Nanobody design against a Nitrososphaerota response regulator

The target was a response regulator from Nitrososphaerota, possibly a single domain of the full protein.

Target sequence: MINSRILLVDDDIQFLEATEYMLRYENYDVITAKNGEEAIKKYKESKPDIVLMDLKMPVMNGYEAFFKIKKENPDAKIVFTSAYTINNEEFEKAKKTGLFGLLTKPFDLNELNSIIESKN

Starting nanobody: QVQLVETGGGLVQAGGSLRLSCATSGFSIRYFSLGWYRQAPGKERELVASITSGGSTNYADSVKGRFTISRDNAKNTISLEMNSLKPDDTAVYYCNIILGRNRPLDNWGQGTQVTVSS

Predicted structure:
């Protein structure tokens, strides 16, 4: 039985490769995307159980991707990842739109596992 | 492929010091917790020190105050500074990545032997 399906979105290739390897080792089904546009496409194709979305990315940032996915999929579970403390209008709007969580970089697999295993 | 290579072991007299190094390849360590384990003859492998991605450390009571774990994300290495060594510290020492649910990878390096003579 495959555990939860995770869409991992980040432009940091080393992060993607390492995290994908470790999550697959733990029997998660992992799909990766390198920007917001790719994330939207892969969300539609794979219907992941949770999305881990980096905010600062080229092509399309994480806020844009979040709102586009949520518009078509109101129940999507999307967690932002960020290296920065966030306090802006877009973040507040994302919270009101049903953002599932936030992980501040650097984080590790115990923090990630805790969010993935949350049923909220 | 993830690889873990431990170095720095050797023979030292009680009260002495050693510094162990763990070279990792196949991924960047900056996003993960790592730890040092040891296994004495006839005993189970035990975690002696750990360090989170953010740099927070934890130690087994038997080594607290004598051992210091550190990480160098740029070199993709972790280290264990061991001071005031005791014969009971004699073991093969291993590094590993700490996965979710605090599990190490099933893939271990060769380890490095530390022998502390009285």

Residues are numbered sequentially along each chain, without an antibody numbering scheme. The target's site included a helical stretch from Gln14 to Glu26, the loop from Pro106 to Asp108, and the helix beginning at Leu109. The starting nanobody laid Phe27, Phe32, Ile97 and Leu99 against the target's Met22, with polar contacts around this hydrophobic centre. All structures and effects on binding described here are a model's predictions, plausible but never measured.

1. Changing the nanobody's arginine 30 to threonine, glycine 100 to serine and leucine 105 to phenylalanine gave a variant that scored above the start. In CDR3, Ser100 kept the backbone hydrogen bond to target Glu26, added another to that residue, and packed against target Asn113. Phe105 lay on target Tyr25, as leucine had. In CDR1, Arg30 had only grazed target Pro106, and Thr30 made no lasting contact. No edit could be credited alone, and all three were carried forward.

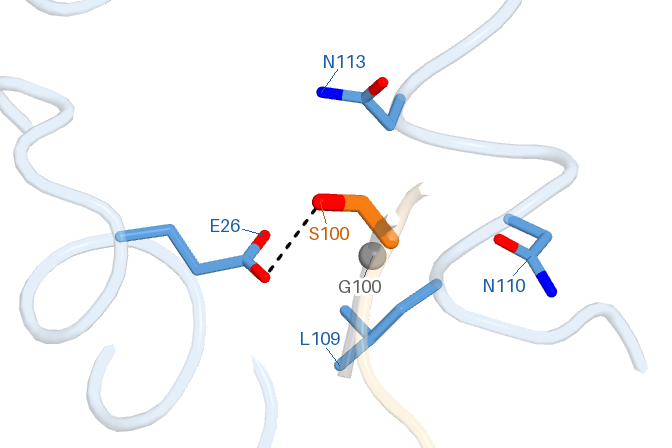
Glycine 100 to serine near target Glu26, Leu109, Asn110 and Asn113, with the old side chain gray, the new one orange and target residues blue. Throughout, dashed lines are the polar contacts of just the one model drawn; the text goes by what most predictions agree on, which may be fewer bonds.

2. With phenylalanine 27 to leucine in CDR1, the modelled interface improved greatly. Both side chains packed against target Ala18, Tyr21 and Met22, but the nanobody's Tyr31 now gained a hydrogen bond to target Gln14. The smaller, still hydrophobic leucine may have let the loop settle better against the helix. This variant became the best design so far.

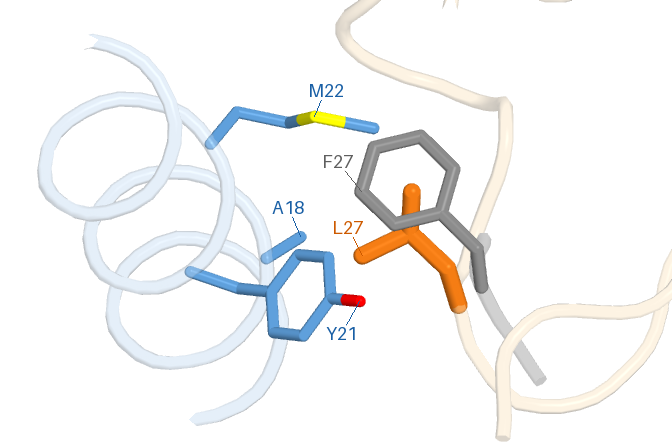
Phenylalanine 27 to leucine, with target Ala18, Tyr21 and Met22.

3. Glycine 54 to aspartate, in CDR2, scored far below the best design so far and was dropped. Either residue only brushed target Pro106, but the neighbouring Ser53 lost its hydrogen bond to the backbone of target Phe107, and the bond from Tyr31 to target Gln14 also went. The loop may have needed glycine's flexibility, or the charge may have been unwelcome near target Asp108 and Glu111.

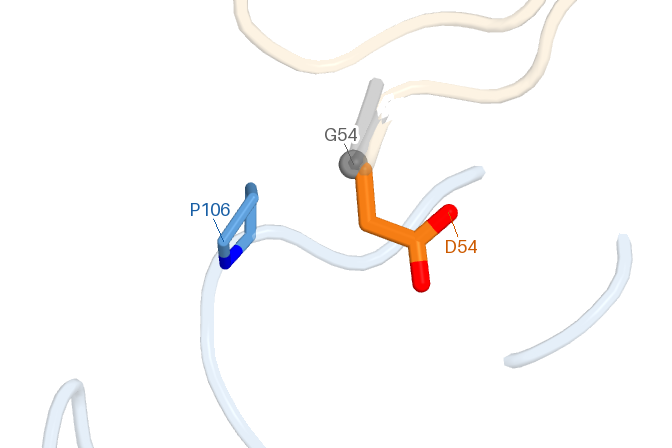
Glycine 54 to aspartate, beside target Pro106.

4. The modelled interface deteriorated sharply with phenylalanine 32 to isoleucine in CDR1, which was not kept. The ring had bridged both target helices, touching Ala18, Met22 and Leu109, whereas isoleucine scarcely reached Met22. The nanobody's Leu27 also came off target Met22, and its Tyr31 off target Ala18. A shorter, branched side chain apparently could not fill this space.

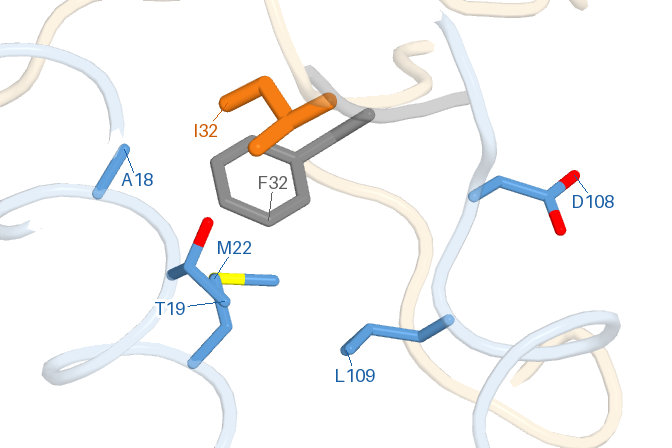
Phenylalanine 32 to isoleucine, with target Ala18, Thr19, Met22, Asp108 and Leu109.

5. Serine 28 to alanine, in CDR1, scored about level with the best design so far. Both residues rested against target Gln14, suggesting that the hydroxyl contributed little. Serine was retained.

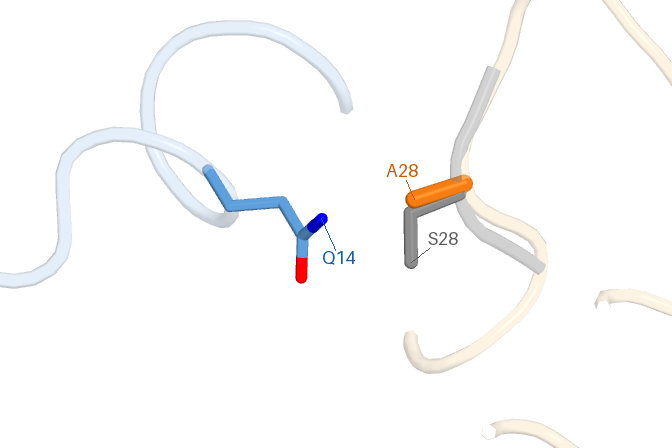
Serine 28 to alanine, beside target Gln14.

6. Together, phenylalanine 32 to methionine, arginine 101 to valine and phenylalanine 105 to leucine left the modelled interface about as good as before, though the pose shifted. Met32 touched target Ala18 and Met22 but not Leu109, Val101 lacked arginine's backbone hydrogen bond to target Asn110, and Leu105 traded target Met22 for Tyr21 while staying on Tyr25. New hydrogen bonds, from Ser28 to target Gln14 and between the backbones of Leu99 and target Leu109, may have offset the losses. The edits were not adopted.

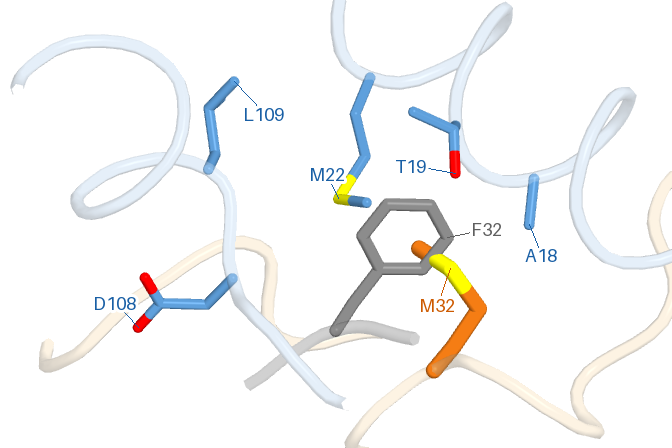
Phenylalanine 32 to methionine, with target Ala18, Thr19, Met22, Asp108 and Leu109.

7. A variant combining phenylalanine 32 to methionine, glycine 54 to aspartate and arginine 101 to valine scored far below the best design so far and was discarded. In a shifted pose, Met32 held only target Met22, Asp54 had no stable partner, and Val101 merely skimmed target Asp108 and Asn110. Asp54 was a suspect, having been costly alone, but the blame could not be apportioned.

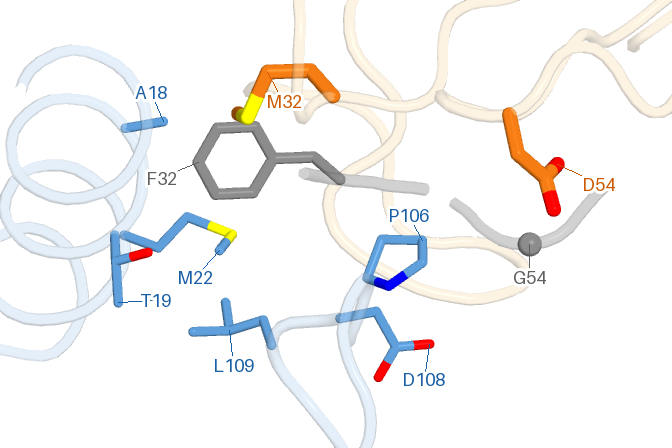
Phenylalanine 32 to methionine and glycine 54 to aspartate, with target Ala18, Met22, Pro106 and Leu109.

8. When phenylalanine 32 to methionine and glycine 54 to aspartate came with phenylalanine 105 to leucine, the modelled interface deteriorated badly. Met32 again missed target Leu109, Leu105 and Leu27 left target Met22, and Asp54 hardly touched the target. The nanobody's Ser33 lost its hydrogen bond to target Asp108. A new salt bridge from Arg101 to target Glu117 evidently did not compensate, and nothing was kept.

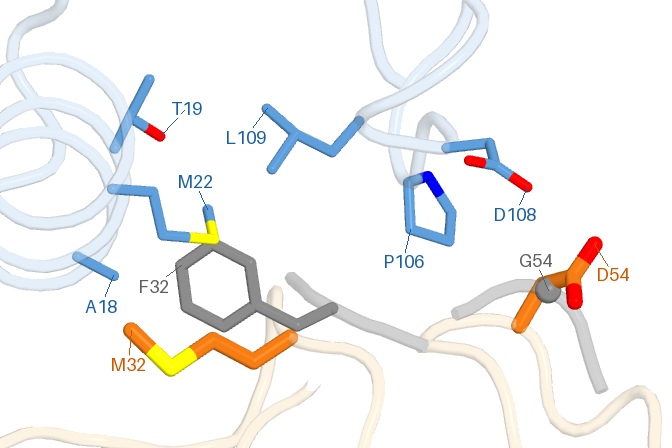
Phenylalanine 32 to methionine and glycine 54 to aspartate, near target Ala18, Met22, Pro106 and Asp108.

9. Tyrosine 31 to methionine, in CDR1, scored far below the best design so far and was rejected. Tyrosine had hydrogen-bonded to target Gln14 and packed against Gln14, Phe15 and Ala18. Methionine kept only Phe15 of these and turned toward target Pro106 and Phe107. This partly polar patch seemed to suit a ring with a hydroxyl better than a flexible nonpolar chain.

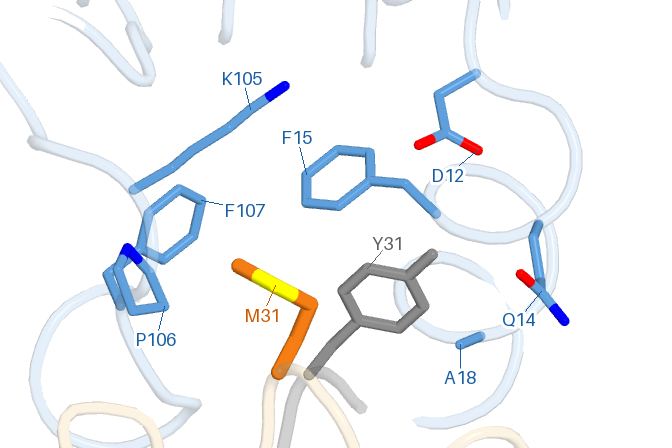
Tyrosine 31 to methionine, with target Gln14, Phe15, Ala18, Pro106 and Phe107.

10. Serine 28 to alanine, glycine 54 to aspartate and phenylalanine 105 to leucine made the modelled interface deteriorate steeply, and were set aside. The pose moved, and although Ala28 stayed on target Gln14, Asp54 found no steady contact and Leu105 exchanged target Met22 and Tyr25 for Tyr21. The nanobody's Leu27 slid from target Ala18 and Met22 toward Glu17, thinning the hydrophobic centre.

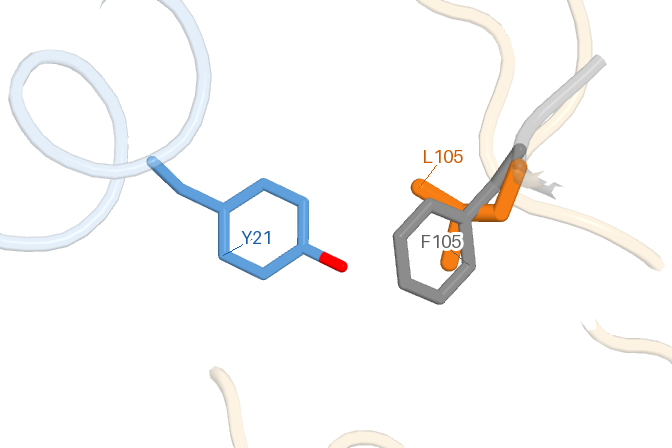
Phenylalanine 105 to leucine beside target Tyr21, with the old binder laid onto the new pose.

11. The combination of serine 28 to alanine, phenylalanine 32 to methionine and arginine 101 to valine scored far below the best design so far and was not taken forward. In a shifted pose, Met32 touched only target Ala18, and Val101 lacked the bond to target Asn110. Ala28 still met target Gln14 but could not form the side-chain hydrogen bond that serine could in variant 6. That may have mattered, although the two variants also differed at position 105.

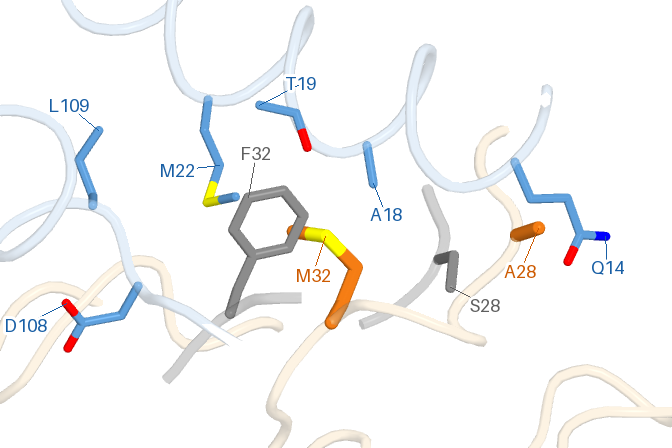
Phenylalanine 32 to methionine and serine 28 to alanine, with target Gln14, Ala18, Met22 and Leu109.

12. With serine 28 to alanine, phenylalanine 32 to methionine and glycine 54 to aspartate, the modelled interface deteriorated greatly, so these edits were dropped. Ala28 left target Gln14, Met32 fell short of target Leu109, and Asp54 only grazed target Pro106. As in variant 3, the nanobody's Ser53 lost its bond to the backbone of target Phe107.

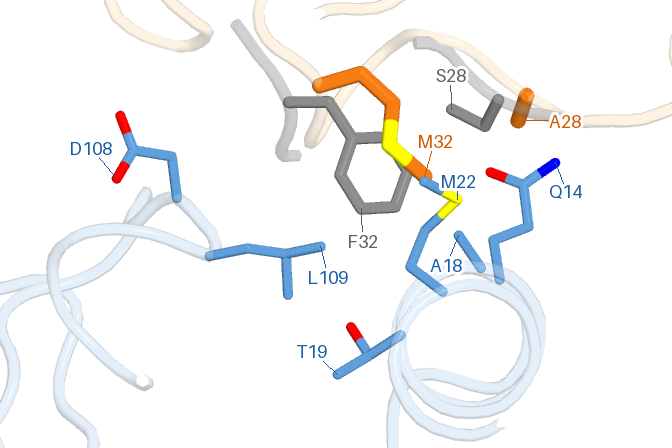
Phenylalanine 32 to methionine and serine 28 to alanine, near target Gln14, Ala18, Thr19 and Met22.

13. On its own, arginine 101 to valine in CDR3 scored far below the best design so far, and arginine stayed. The backbone hydrogen bond to target Asn110 disappeared, valine only brushed target Asp108, and the pose shifted, taking Leu27 off target Ala18 and Met22. Branched valine may have reshaped the loop, and it removed a positive charge near an acidic surface. Its tolerance in variant 6 suggested that the cost depended on the accompanying edits.

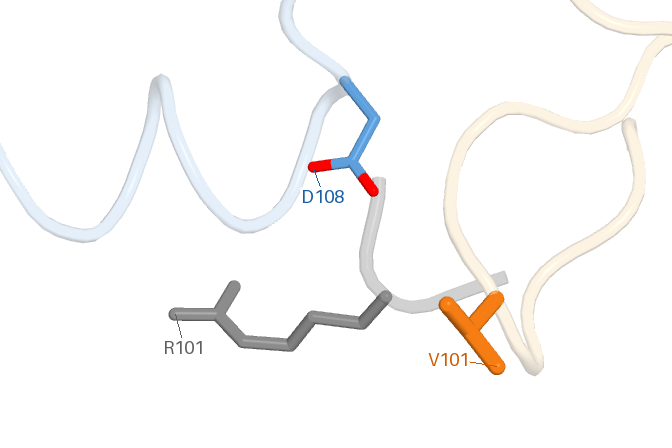
Arginine 101 to valine beside target Asp108, with the old binder laid onto the new pose.

14. Leucine 99 to isoleucine, in CDR3, caused the modelled interface to deteriorate markedly and was rejected. Both isomers packed against target Met22 and Tyr25, but Ser100 lost its backbone hydrogen bond to target Glu26, and Tyr31 its bond to target Gln14. Branching nearer the backbone may have disturbed the loop.

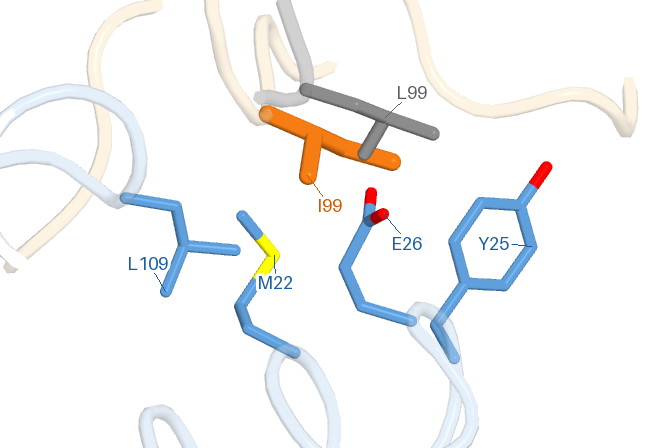
Leucine 99 to isoleucine, with target Met22, Tyr25, Glu26 and Leu109.

15. Glycine 54 to glutamate scored far below the best design so far and was not kept. Where glycine had just skimmed target Pro106, glutamate put a negative charge close to target Glu111, and Tyr31 lost its bond to target Gln14. Repulsion was a likely contributor, though losing glycine's flexibility could also explain the results with both acids.

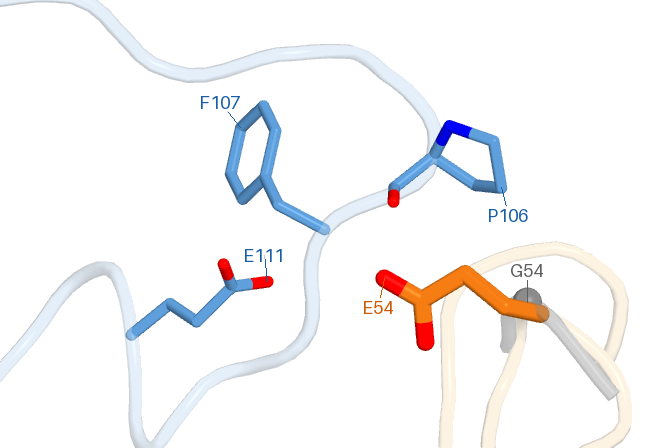
Glycine 54 to glutamate, with target Pro106, Phe107 and Glu111.

16. After leucine 99 to asparagine, the variant scored far below the best design so far and was discarded. The model could not place it reliably, so no new contacts could be read. A polar amide was presumably a poor substitute for leucine against target Met22 and Tyr25.

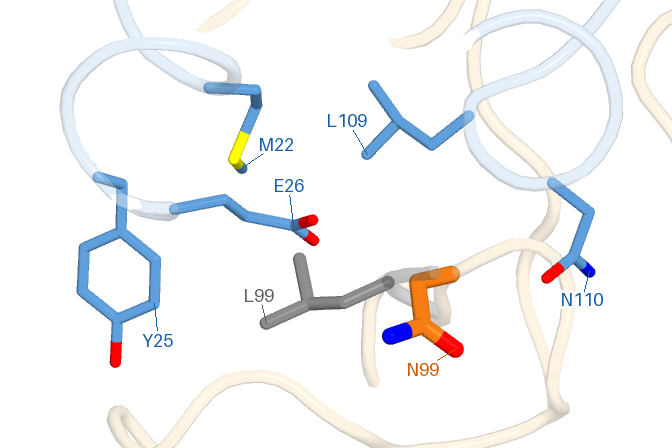
Leucine 99 to asparagine, laid onto the earlier design's pose, with target Met22, Tyr25, Glu26, Leu109 and Asn110.

17. Leucine 27 to valine, tyrosine 31 to histidine and serine 33 to valine, all in CDR1, scored far below the best design so far and were dropped. No trustworthy pose emerged. The edits shrank two side chains that had packed on the target's Gln14 to Met22 stretch and removed the hydroxyl available to target Asp108, but their effects could not be separated.

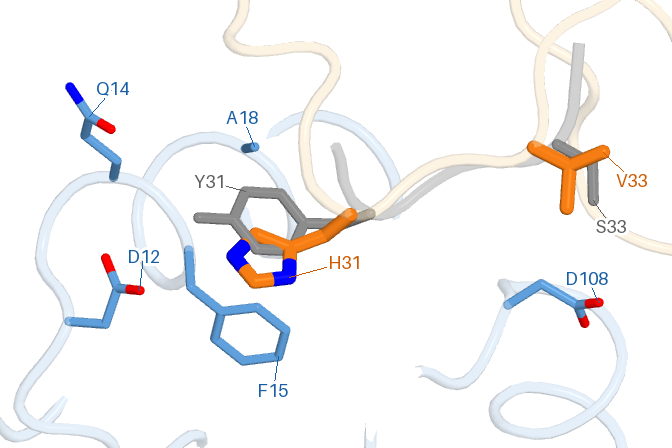
Tyrosine 31 to histidine and serine 33 to valine, with target Asp12, Gln14, Phe15, Ala18 and Asp108.

18. The modelled interface deteriorated heavily with leucine 99 to arginine, which was also rejected. Arginine stayed on target Tyr25 and formed a salt bridge with target Glu26, but gave up target Met22. Ser100 lost its backbone bond to that glutamate, and Asp106 no longer packed on target Tyr25. The charge pair apparently could not replace leucine's hydrophobic fit.

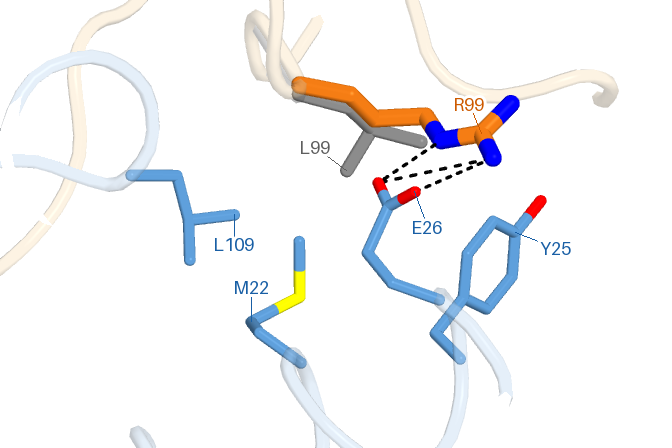
Leucine 99 to arginine, with target Met22, Tyr25, Glu26 and Leu109.

The best design overall was variant 2, carrying Leu27, Thr30, Ser100 and Phe105. It scored far above the start, and its predicted interface was moderately confident.

Final nanobody: QVQLVETGGGLVQAGGSLRLSCATSGLSITYFSLGWYRQAPGKERELVASITSGGSTNYADSVKGRFTISRDNAKNTISLEMNSLKPDDTAVYYCNIILSRNRPFDNWGQGTQVTVSS

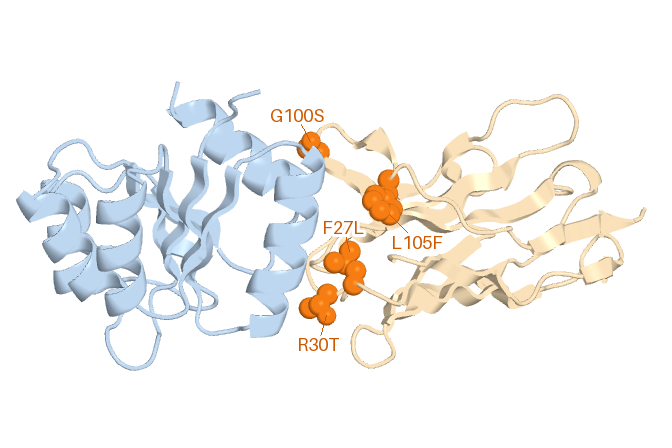
The final complex, with the target pale blue, the binder pale orange and the side chains that differ from the start as orange spheres.

The predictions favored close hydrophobic packing around the target's Ala18, Met22, Tyr25 and Leu109. On the nanobody, that meant leucine rather than phenylalanine at 27, a phenylalanine at 32 spanning both helices, and leucine at 99, where an isomer, an amide and a charge all fared much worse. Ile97 and Phe105 completed the cluster, though neither was tested alone.

Around that centre, the predictions favored Tyr31 against target Gln14 and Phe15, and Arg101 near target Asn110. The best model also had hydrogen bonds from Ser33 to target Asp108, Ser53 to target Phe107, Ser100 to target Glu26, Asn102 to target Asn110 and Asp106 to target Tyr25. Position 28 accepted serine or alanine when changed alone. The predictions argued against an acid in place of Gly54, isoleucine at 32, and giving up packing on target Met22 for a salt bridge.